# Redesigning a nanobody against a PqqD family chaperone

The target is a PqqD family peptide modification chaperone from Actinomycetota, or possibly one domain of it.

Target sequence: MTISADTVVGRADVVWRRTFDRVLVRVPGEGVVVELAGTAVALWDRVEQPCRFDDLCAELAGRHGADLGTVTADVAAAVGELTAGGVLDGG

Starting nanobody, numbered sequentially rather than by an antibody scheme: QVQLVESGGGLVRTGGSLRLSCAASGSAFGKYTFKWYRQAPGLQREWIATITFNGIINYASSVEGRFTGSRENEETVYLYLNNLEPEDTAVYYCEVIDENTGETYWGQGTQVTVSS

Predicted structure:
Amino acid sequence: MTISADTVVGRADVVWRRTFDRVLVRVPGEGVVVELAGTAVALWDRVEQPCRFDDLCAELAGRHGADLGTVTADVAAAVGELTAGGVLDGG
Amino acid sequence: QVQLVESGGGLVRTGGSLRLSCAASGSAFGKYTFKWYRQAPGLQREWIATITFNGIINYASSVEGRFTGSRENEETVYLYLNNLEPEDTAVYYCEVIDENTGETYWGQGTQVTVSS
């Protein structure tokens, strides 16, 4: 699935707890716990308010001094996985 | 070619803890996702945890709350096995997915034995 630049990414309605360096997310219905670490925490923090996909990528790339193309691919993979898992909403 | 080294298995009593490690080497530009599996004698291999290259960690319900995955660096992950029970006795395997190529590689396995 291709994520368009205009896609709004936000947090799904999940139970979560933020620690110093991790986020623990409990997805309703399956009892599955997803844990976010490293750059996934930065992504989670950024979508506390809904955010366009292109803005999300630009902000993460700019903050980490990283190549935008590489960051966009990595963020697309993470958003896709987290949306499929019920952690994020992608539109 | 990616080479995997698994370690950290052993014999422990019920309630004990172990730390398994999986280290991948070979690609200078590797983008690795690690998966942990286990297989007890006569049973099918069971997925237990995934640690993705982008920091998403998933656990099977059978180990949630007792096992903790972590990523030391781009090429090395750990699996902390806490509060072990005899039912956790198995050979534990690491699978590595090179996200750039789509190729997967398996380690040799490390034996974990939990005595009552």

Every structure and binding effect described here is computed, not measured.

## Step 1: phenylalanine 53 to leucine, isoleucine 56 to leucine

Versus the starting design, our first incumbent, the double leucine variant is predicted to bind far worse. Both positions lie in the binder's CDR2, where Phe53 rests on target Asp74 and Ile56 fits against target Leu36, Ala78, Glu81 and Leu82. The variant has no reliable pose. Since leucine is also hydrophobic, shape probably matters at one or both sites.

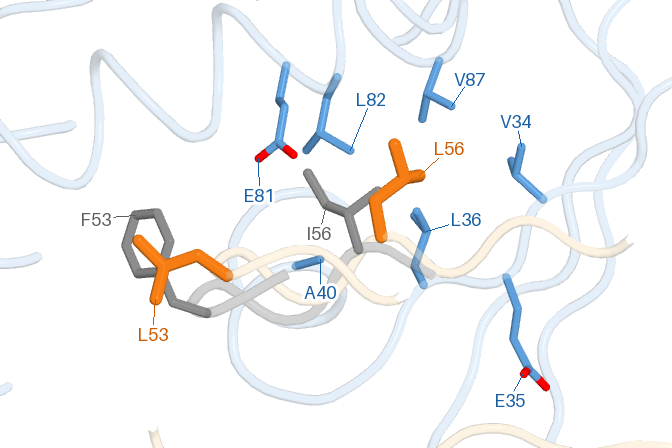
Leucines 53 and 56 near target Leu36, Glu81 and Leu82, with old side chains gray, new ones orange and target residues blue. Throughout, dashed lines are the polar contacts of just the one model drawn; a bond that most other predictions lack is treated as absent in the text.

## Step 2: tyrosine 59 to tryptophan

The Trp59 variant shows essentially unchanged predicted binding. Tyr59, in CDR2, lies against target Glu35 and hydrogen-bonds to it. Tryptophan keeps a hydrogen bond there but packs on target Val33 instead, also pairing with its backbone. Further contacts appear nearby without net benefit, so tyrosine stays.

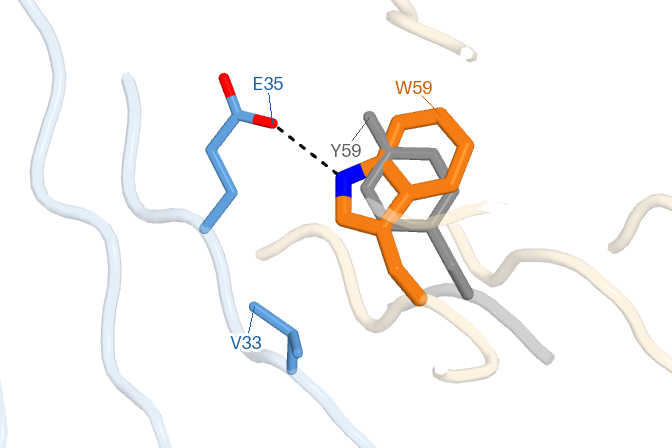
Tyrosine 59 to tryptophan, with target Val33 and Glu35.

## Step 3: phenylalanine 53 to tryptophan, asparagine 58 to lysine, glutamate 103 to aspartate

With Trp53, Lys58 and Asp103 in place, the binder is expected to bind better, and it becomes the incumbent. Trp53 still covers target Asp74, while CDR3 position 103 remains out of steady contact. Where Asn58 only grazed the target, lysine lies along Val32 and Glu81 and forms a salt bridge with the latter.

Binder Tyr59 and Ser61 gain backbone hydrogen bonds to target Val33 and Gly31, and framework Trp47 meets target Val32, though binder Asn54 slips off target Ala78. The salt bridge is an attractive explanation, but the substitutions are not tested separately.

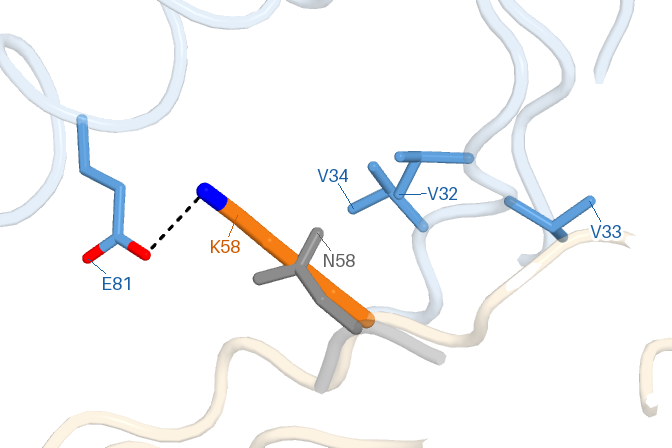
Asparagine 58 to lysine, with target Val32, Val33, Val34 and Glu81.

## Step 4: glycine 55 to arginine, isoleucine 56 to aspartate, tyrosine 59 to arginine

The binder bearing Arg55, Asp56 and Arg59 falls far below the incumbent in predicted binding. It cannot be placed confidently. Gly55 had a backbone hydrogen bond to target Ala37, and Tyr59 held target Val33 and Glu35. Aspartate looks especially awkward, putting a negative charge where Ile56 met target Ala78, Glu81 and Leu82, but any of the three could be responsible.

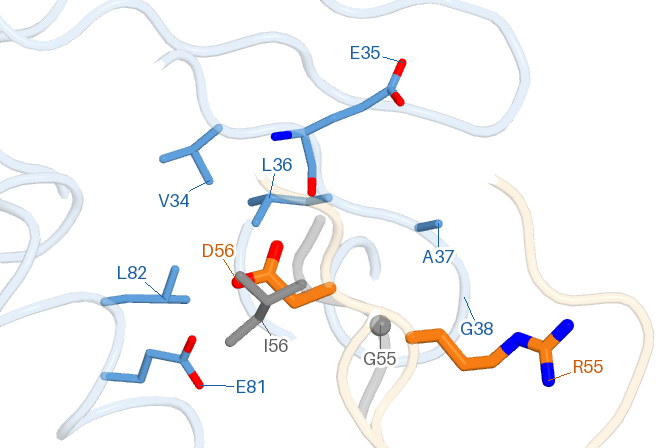
Asp56 and Arg55 laid onto the earlier pose, near target Leu36, Ala37, Glu81 and Leu82.

## Step 5: asparagine 54 to aspartate, lysine 58 to arginine

According to the prediction, Asp54 with Arg58 makes the binder far worse at holding the target. No dependable pose emerges. Asn54 sat loosely near target Asp74 and Glu81, which might repel an aspartate. Arginine keeps the charge of Lys58, but its broader tip may fit differently between target Val32 and Glu81.

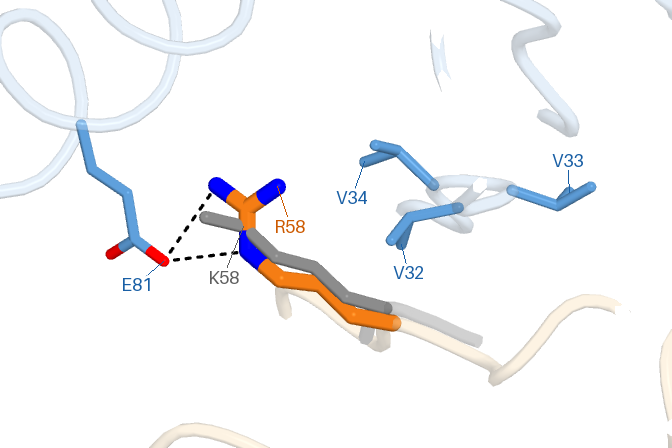
Lysine 58 to arginine, with target Val32 and Glu81.

## Step 6: phenylalanine 34 to glutamate

Versus the incumbent, the Glu34 binder is predicted to bind better, and it is carried forward. Neither side chain at this CDR1 position touches the target steadily. Binder Lys58 even loses its packing on target Glu81, while keeping the salt bridge. The contacts do not explain this gain.

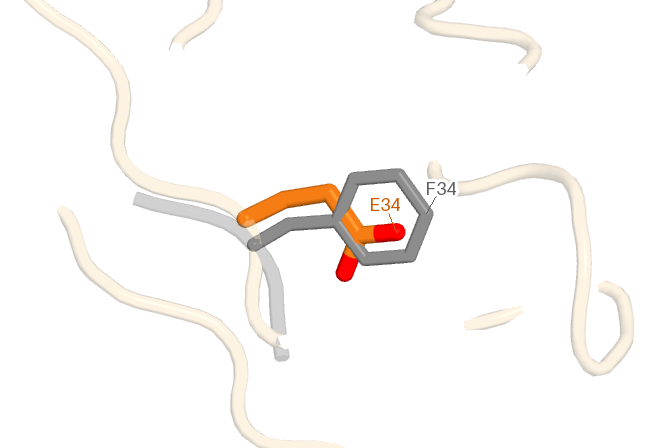
Phenylalanine 34 to glutamate, with no target residue close enough to draw.

## Step 7: glycine 30 to asparagine

The Asn30 variant shows about the same computed binding. This CDR1 position makes no lasting target contact before or after. Binder Ile56 regains packing on target Ala78, a contact that comes and goes between variants, and the incumbent stands.

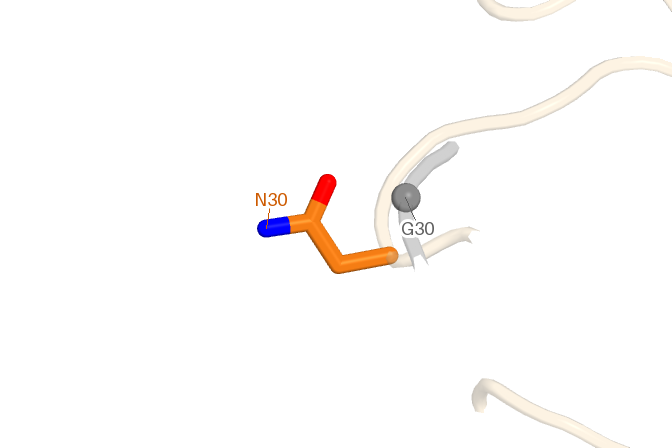
Glycine 30 to asparagine, with no target residue within drawing range.

## Step 8: asparagine 100 to glutamate

With Glu100 in place, the binder is expected to bind about as well as before. Neither residue at this CDR3 site engages the target, which probably explains why the added charge is tolerated. Asn100 is retained.

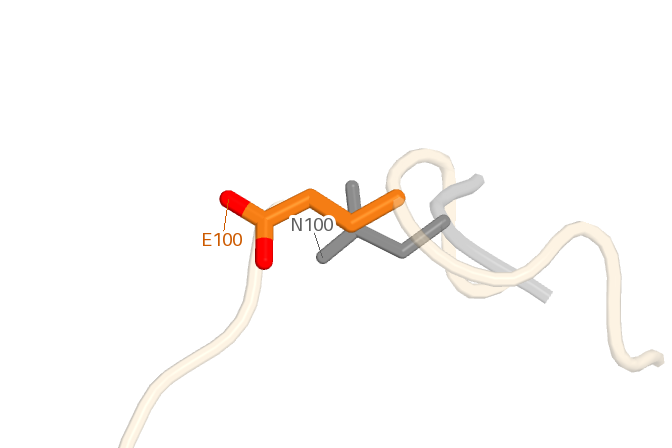
Asparagine 100 to glutamate, with no target residue near enough to show.

## Step 9: isoleucine 57 to lysine, lysine 58 to aspartate, tyrosine 59 to glutamate

The binder bearing Lys57, Asp58 and Glu59 greatly underperforms the incumbent in the prediction. Its pose is unreliable. The original stretch pairs with the backbone of the target's strand at Val33 and Glu35. The replacements would set Asp58 against target Glu81 and Glu59 against target Glu35, so repulsion is a plausible contributor.

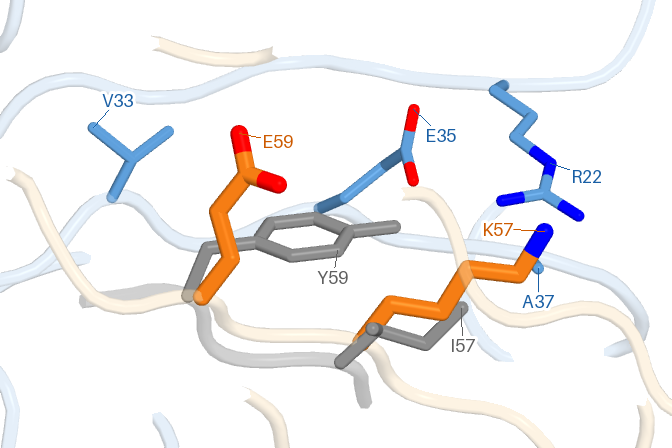
Lys57 and Glu59 laid onto the earlier pose, near target Arg22, Val33 and Glu35.

## Step 10: tyrosine 59 to histidine

According to the prediction, His59 makes the binder worse at holding the target, so it is dropped. The backbone bond to target Val33 survives, but both the hydrogen bond and the packing with target Glu35 disappear. Tyrosine and tryptophan each reach that carboxylate, and histidine is probably too short.

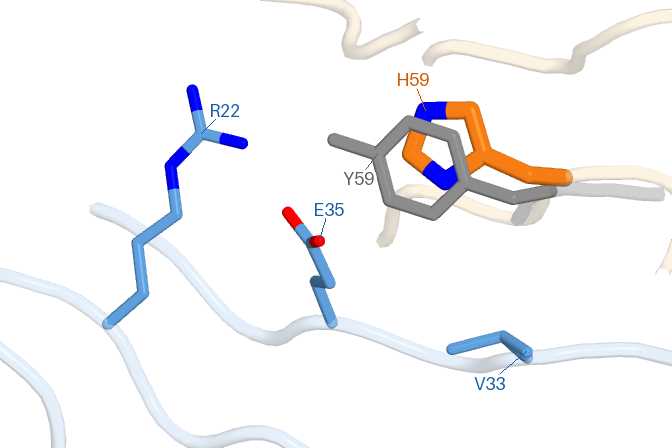
Tyrosine 59 to histidine, with target Arg22, Val33 and Glu35.

## Step 11: isoleucine 57 to glutamine

Versus the incumbent, the Gln57 binder is predicted to bind far worse. It keeps the backbone hydrogen bond to target Glu35 but loses isoleucine's packing on that residue, and extra contacts from binder Ile56 do not compensate. Isoleucine is branched at its beta carbon and favors an extended backbone, so it may both brace this pairing and cover the nonpolar stem of Glu35.

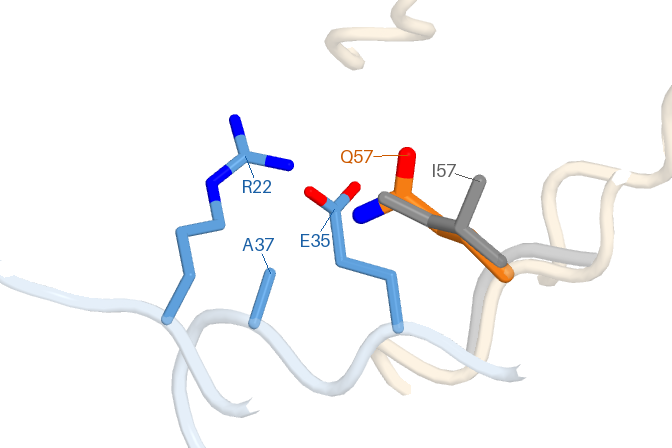
Isoleucine 57 to glutamine, with target Arg22, Glu35 and Ala37.

## Step 12: threonine 52 to proline, glycine 55 to asparagine, lysine 58 to serine

The Pro52, Asn55 and Ser58 variant shows poorer predicted binding and is set aside. Proline loses threonine's faint contact with target Glu81, and serine gives up both the Glu81 salt bridge and the packing on target Val32. Asn55 keeps the backbone bond to target Ala37 and adds packing there, while binder Asn54 finds a hydrogen bond to Glu81. The losses seem to outweigh these gains.

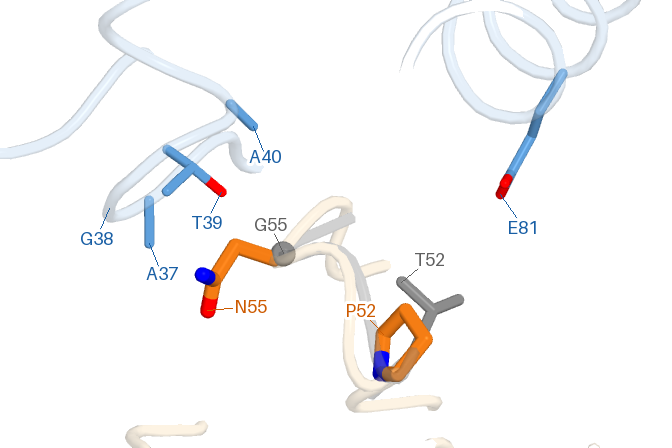
Asn55 and Pro52, with target Ala37, Ala40 and Glu81.

## Step 13: glycine 55 to asparagine, isoleucine 56 to valine, isoleucine 57 to glutamine

With Asn55, Val56 and Gln57 in place, the binder is expected to bind far worse. This stretch normally holds target Glu35, Ala37, Glu81 and Leu82, and now no trustworthy pose is found. Gln57 is already very costly alone, so we learn little about the other two.

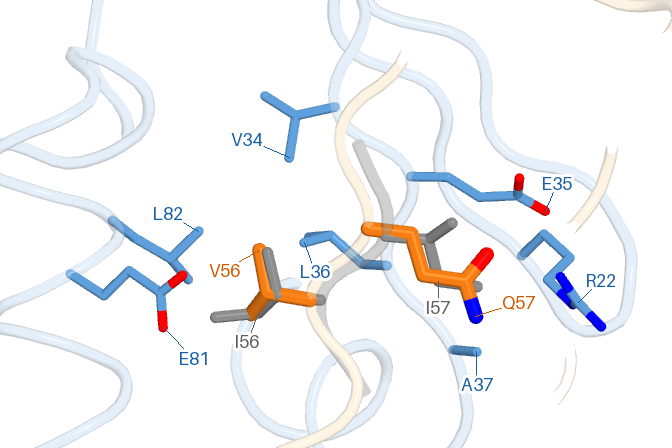
Val56 and Gln57, with target Glu35, Leu36, Glu81 and Leu82.

## Step 14: asparagine 54 to tryptophan, lysine 58 to asparagine

The binder bearing Trp54 and Asn58 trails the incumbent badly in computed binding. Unlike the loosely placed Asn54, tryptophan presses on target Ala78 and Glu81 and makes a backbone bond to target Ala40. However, Asn58 forfeits the salt bridge, and both it and binder Trp47 come off target Val32. Those losses may dominate, or the large ring may itself be a burden.

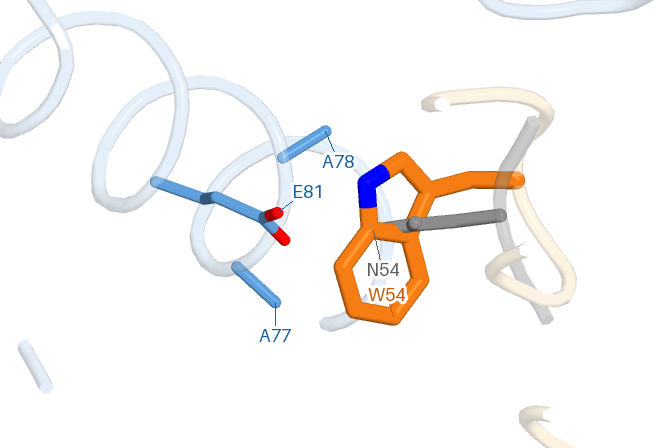
Asparagine 54 to tryptophan, with target Ala77, Ala78 and Glu81.

## Step 15: isoleucine 57 to valine, tyrosine 59 to leucine

According to the prediction, Val57 with Leu59 makes the binder worse at holding the target, and neither is kept. Both backbone bonds persist, but the shorter valine no longer packs on target Glu35. Leucine does touch Glu35, yet cannot replace tyrosine's hydrogen bond. Both substitutions thus remove a contact with the same glutamate, a likely reason for the decline.

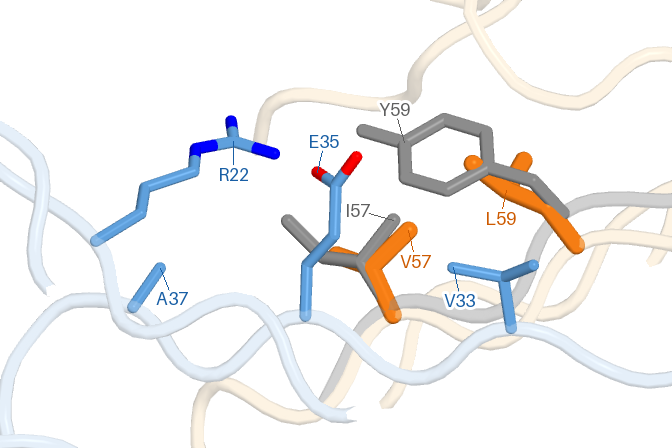
Leu59 and Val57, with target Arg22, Val33, Glu35 and Ala37.

## Step 16: glycine 55 to valine

Versus the incumbent, the Val55 binder is predicted to bind worse. It preserves the backbone bond to target Ala37 and adds packing there, and binder Ile56 gains contacts too, so the contacts do not account for the loss. Perhaps this turn needs a backbone conformation that glycine adopts most easily. Gly55 stays.

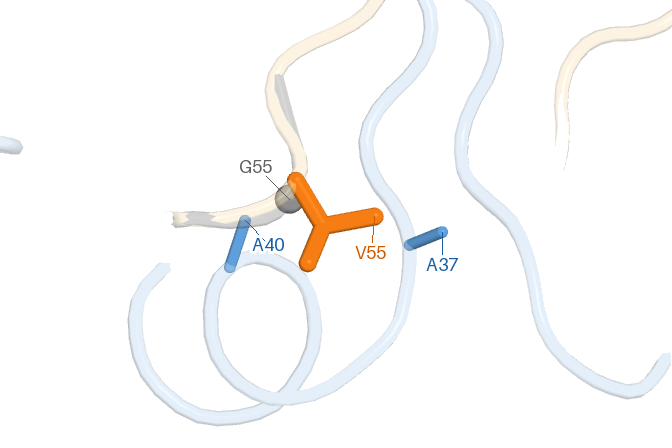
Glycine 55 to valine, with target Ala37 and Ala40.

## Step 17: asparagine 54 to phenylalanine, isoleucine 57 to tryptophan, tyrosine 59 to methionine

The Phe54, Trp57 and Met59 variant shows far poorer predicted binding. Phe54 reaches target Thr39, Ala40, Leu43, Asp74 and Ala78, and Trp57 spreads from target Glu35 onto Arg22 and Ala37. Met59, however, loses tyrosine's side-chain hold on Glu35. That loss, perhaps with strain from the bulky rings, apparently outweighs the broader contact.

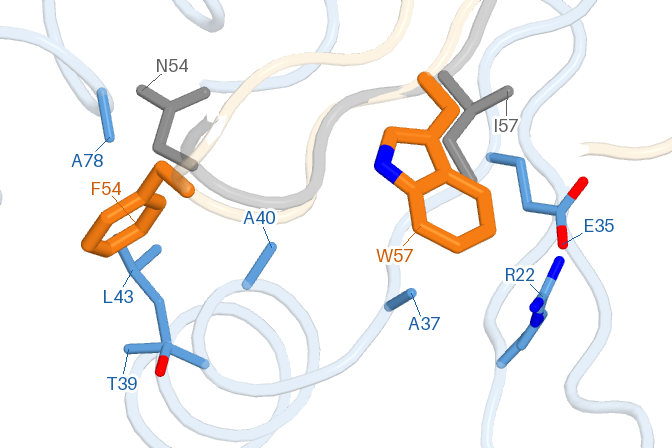
Phe54 and Trp57, with target Arg22, Glu35, Ala40, Leu43 and Ala78.

## Step 18: phenylalanine 29 to serine, threonine 52 to isoleucine

With Ser29 and Ile52 in place, the binder is expected to bind better, and it becomes the incumbent. Position 29, in CDR1, has no steady contact either way. Ile52 settles against target Glu81, which threonine only brushed, and binder Ile56, Lys58 and Ser61 add packing on target Ala78, Glu81 and Gly31, respectively. A snugger fit around Glu81 is plausible, though an indirect effect of Ser29 cannot be excluded.

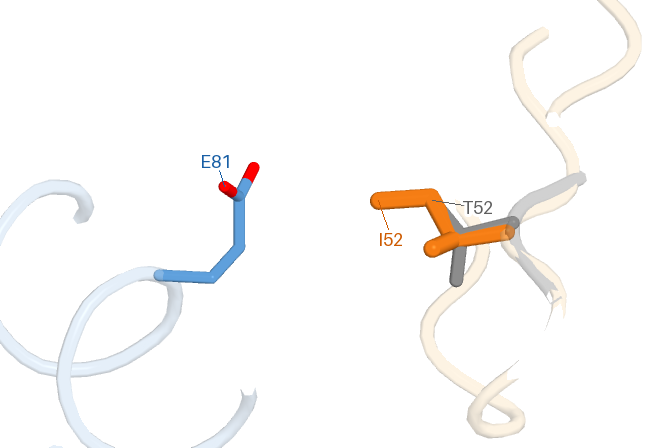
Threonine 52 to isoleucine, with target Glu81.

## Step 19: tryptophan 53 to isoleucine, isoleucine 56 to glutamate, isoleucine 57 to phenylalanine

The binder bearing Ile53, Glu56 and Phe57 falls far short of the incumbent in the prediction. It yields no credible pose. The substitutions remove the ring on target Asp74, replace the isoleucine on target Glu35, and put a carboxylate beside target Glu81 and Leu82. The last seems especially unfavorable, but is not isolated.

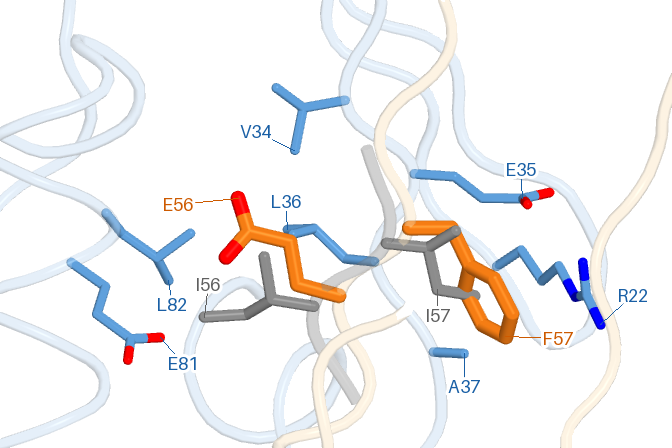
Glu56 and Phe57 laid onto the earlier pose, near target Glu35, Leu36, Glu81 and Leu82.

## The resulting design

The best design overall comes from step 18 and carries Ser29, Glu34, Ile52, Trp53, Lys58 and Asp103. It is predicted to bind far better than the start, with a confidently modelled interface.

Final sequence: QVQLVESGGGLVRTGGSLRLSCAASGSASGKYTEKWYRQAPGLQREWIATIIWNGIIKYASSVEGRFTGSRENEETVYLYLNNLEPEDTAVYYCEVIDENTGDTYWGQGTQVTVSS

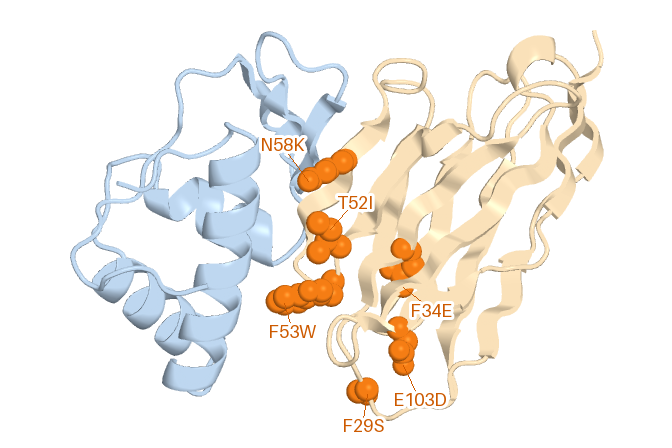
The final complex, with the target pale blue, the binder pale orange and side chains that differ from the start as orange spheres.

## What this target wants from a binder

The predictions favor a CDR2 that runs along the target's strand, with the backbones of binder residues 55, 57, 59 and 61 bonding to target Ala37, Glu35, Val33 and Gly31. Single substitutions support glycine at 55, isoleucine at 57, and a large aromatic at 59 that can hydrogen-bond to target Glu35, either tyrosine or tryptophan.

Evidence from combined substitutions is less direct. It favors isoleucine at 56 against target Ala78, Glu81 and Leu82, isoleucine at 52 and lysine at 58 around target Glu81, and an aromatic ring at 53 on target Asp74. Around this core, binder Lys31 and Glu64 form salt bridges with target Asp74 and Arg26, binder Trp47 rests on target Val32, and the backbone of binder Gly69 bonds to target Arg22, though none of these positions is varied. Glutamate at binder position 34 is favored for reasons the contacts do not reveal.

The predictions argue against acidic side chains facing target Glu35, Asp74 or Glu81, shorter side chains at 58 or 59, glutamine at 57, and added bulk at 54 or 55, although several of these appear only in combination. Extra contact is no guarantee of better predicted binding when it costs the interactions with the target's two glutamates.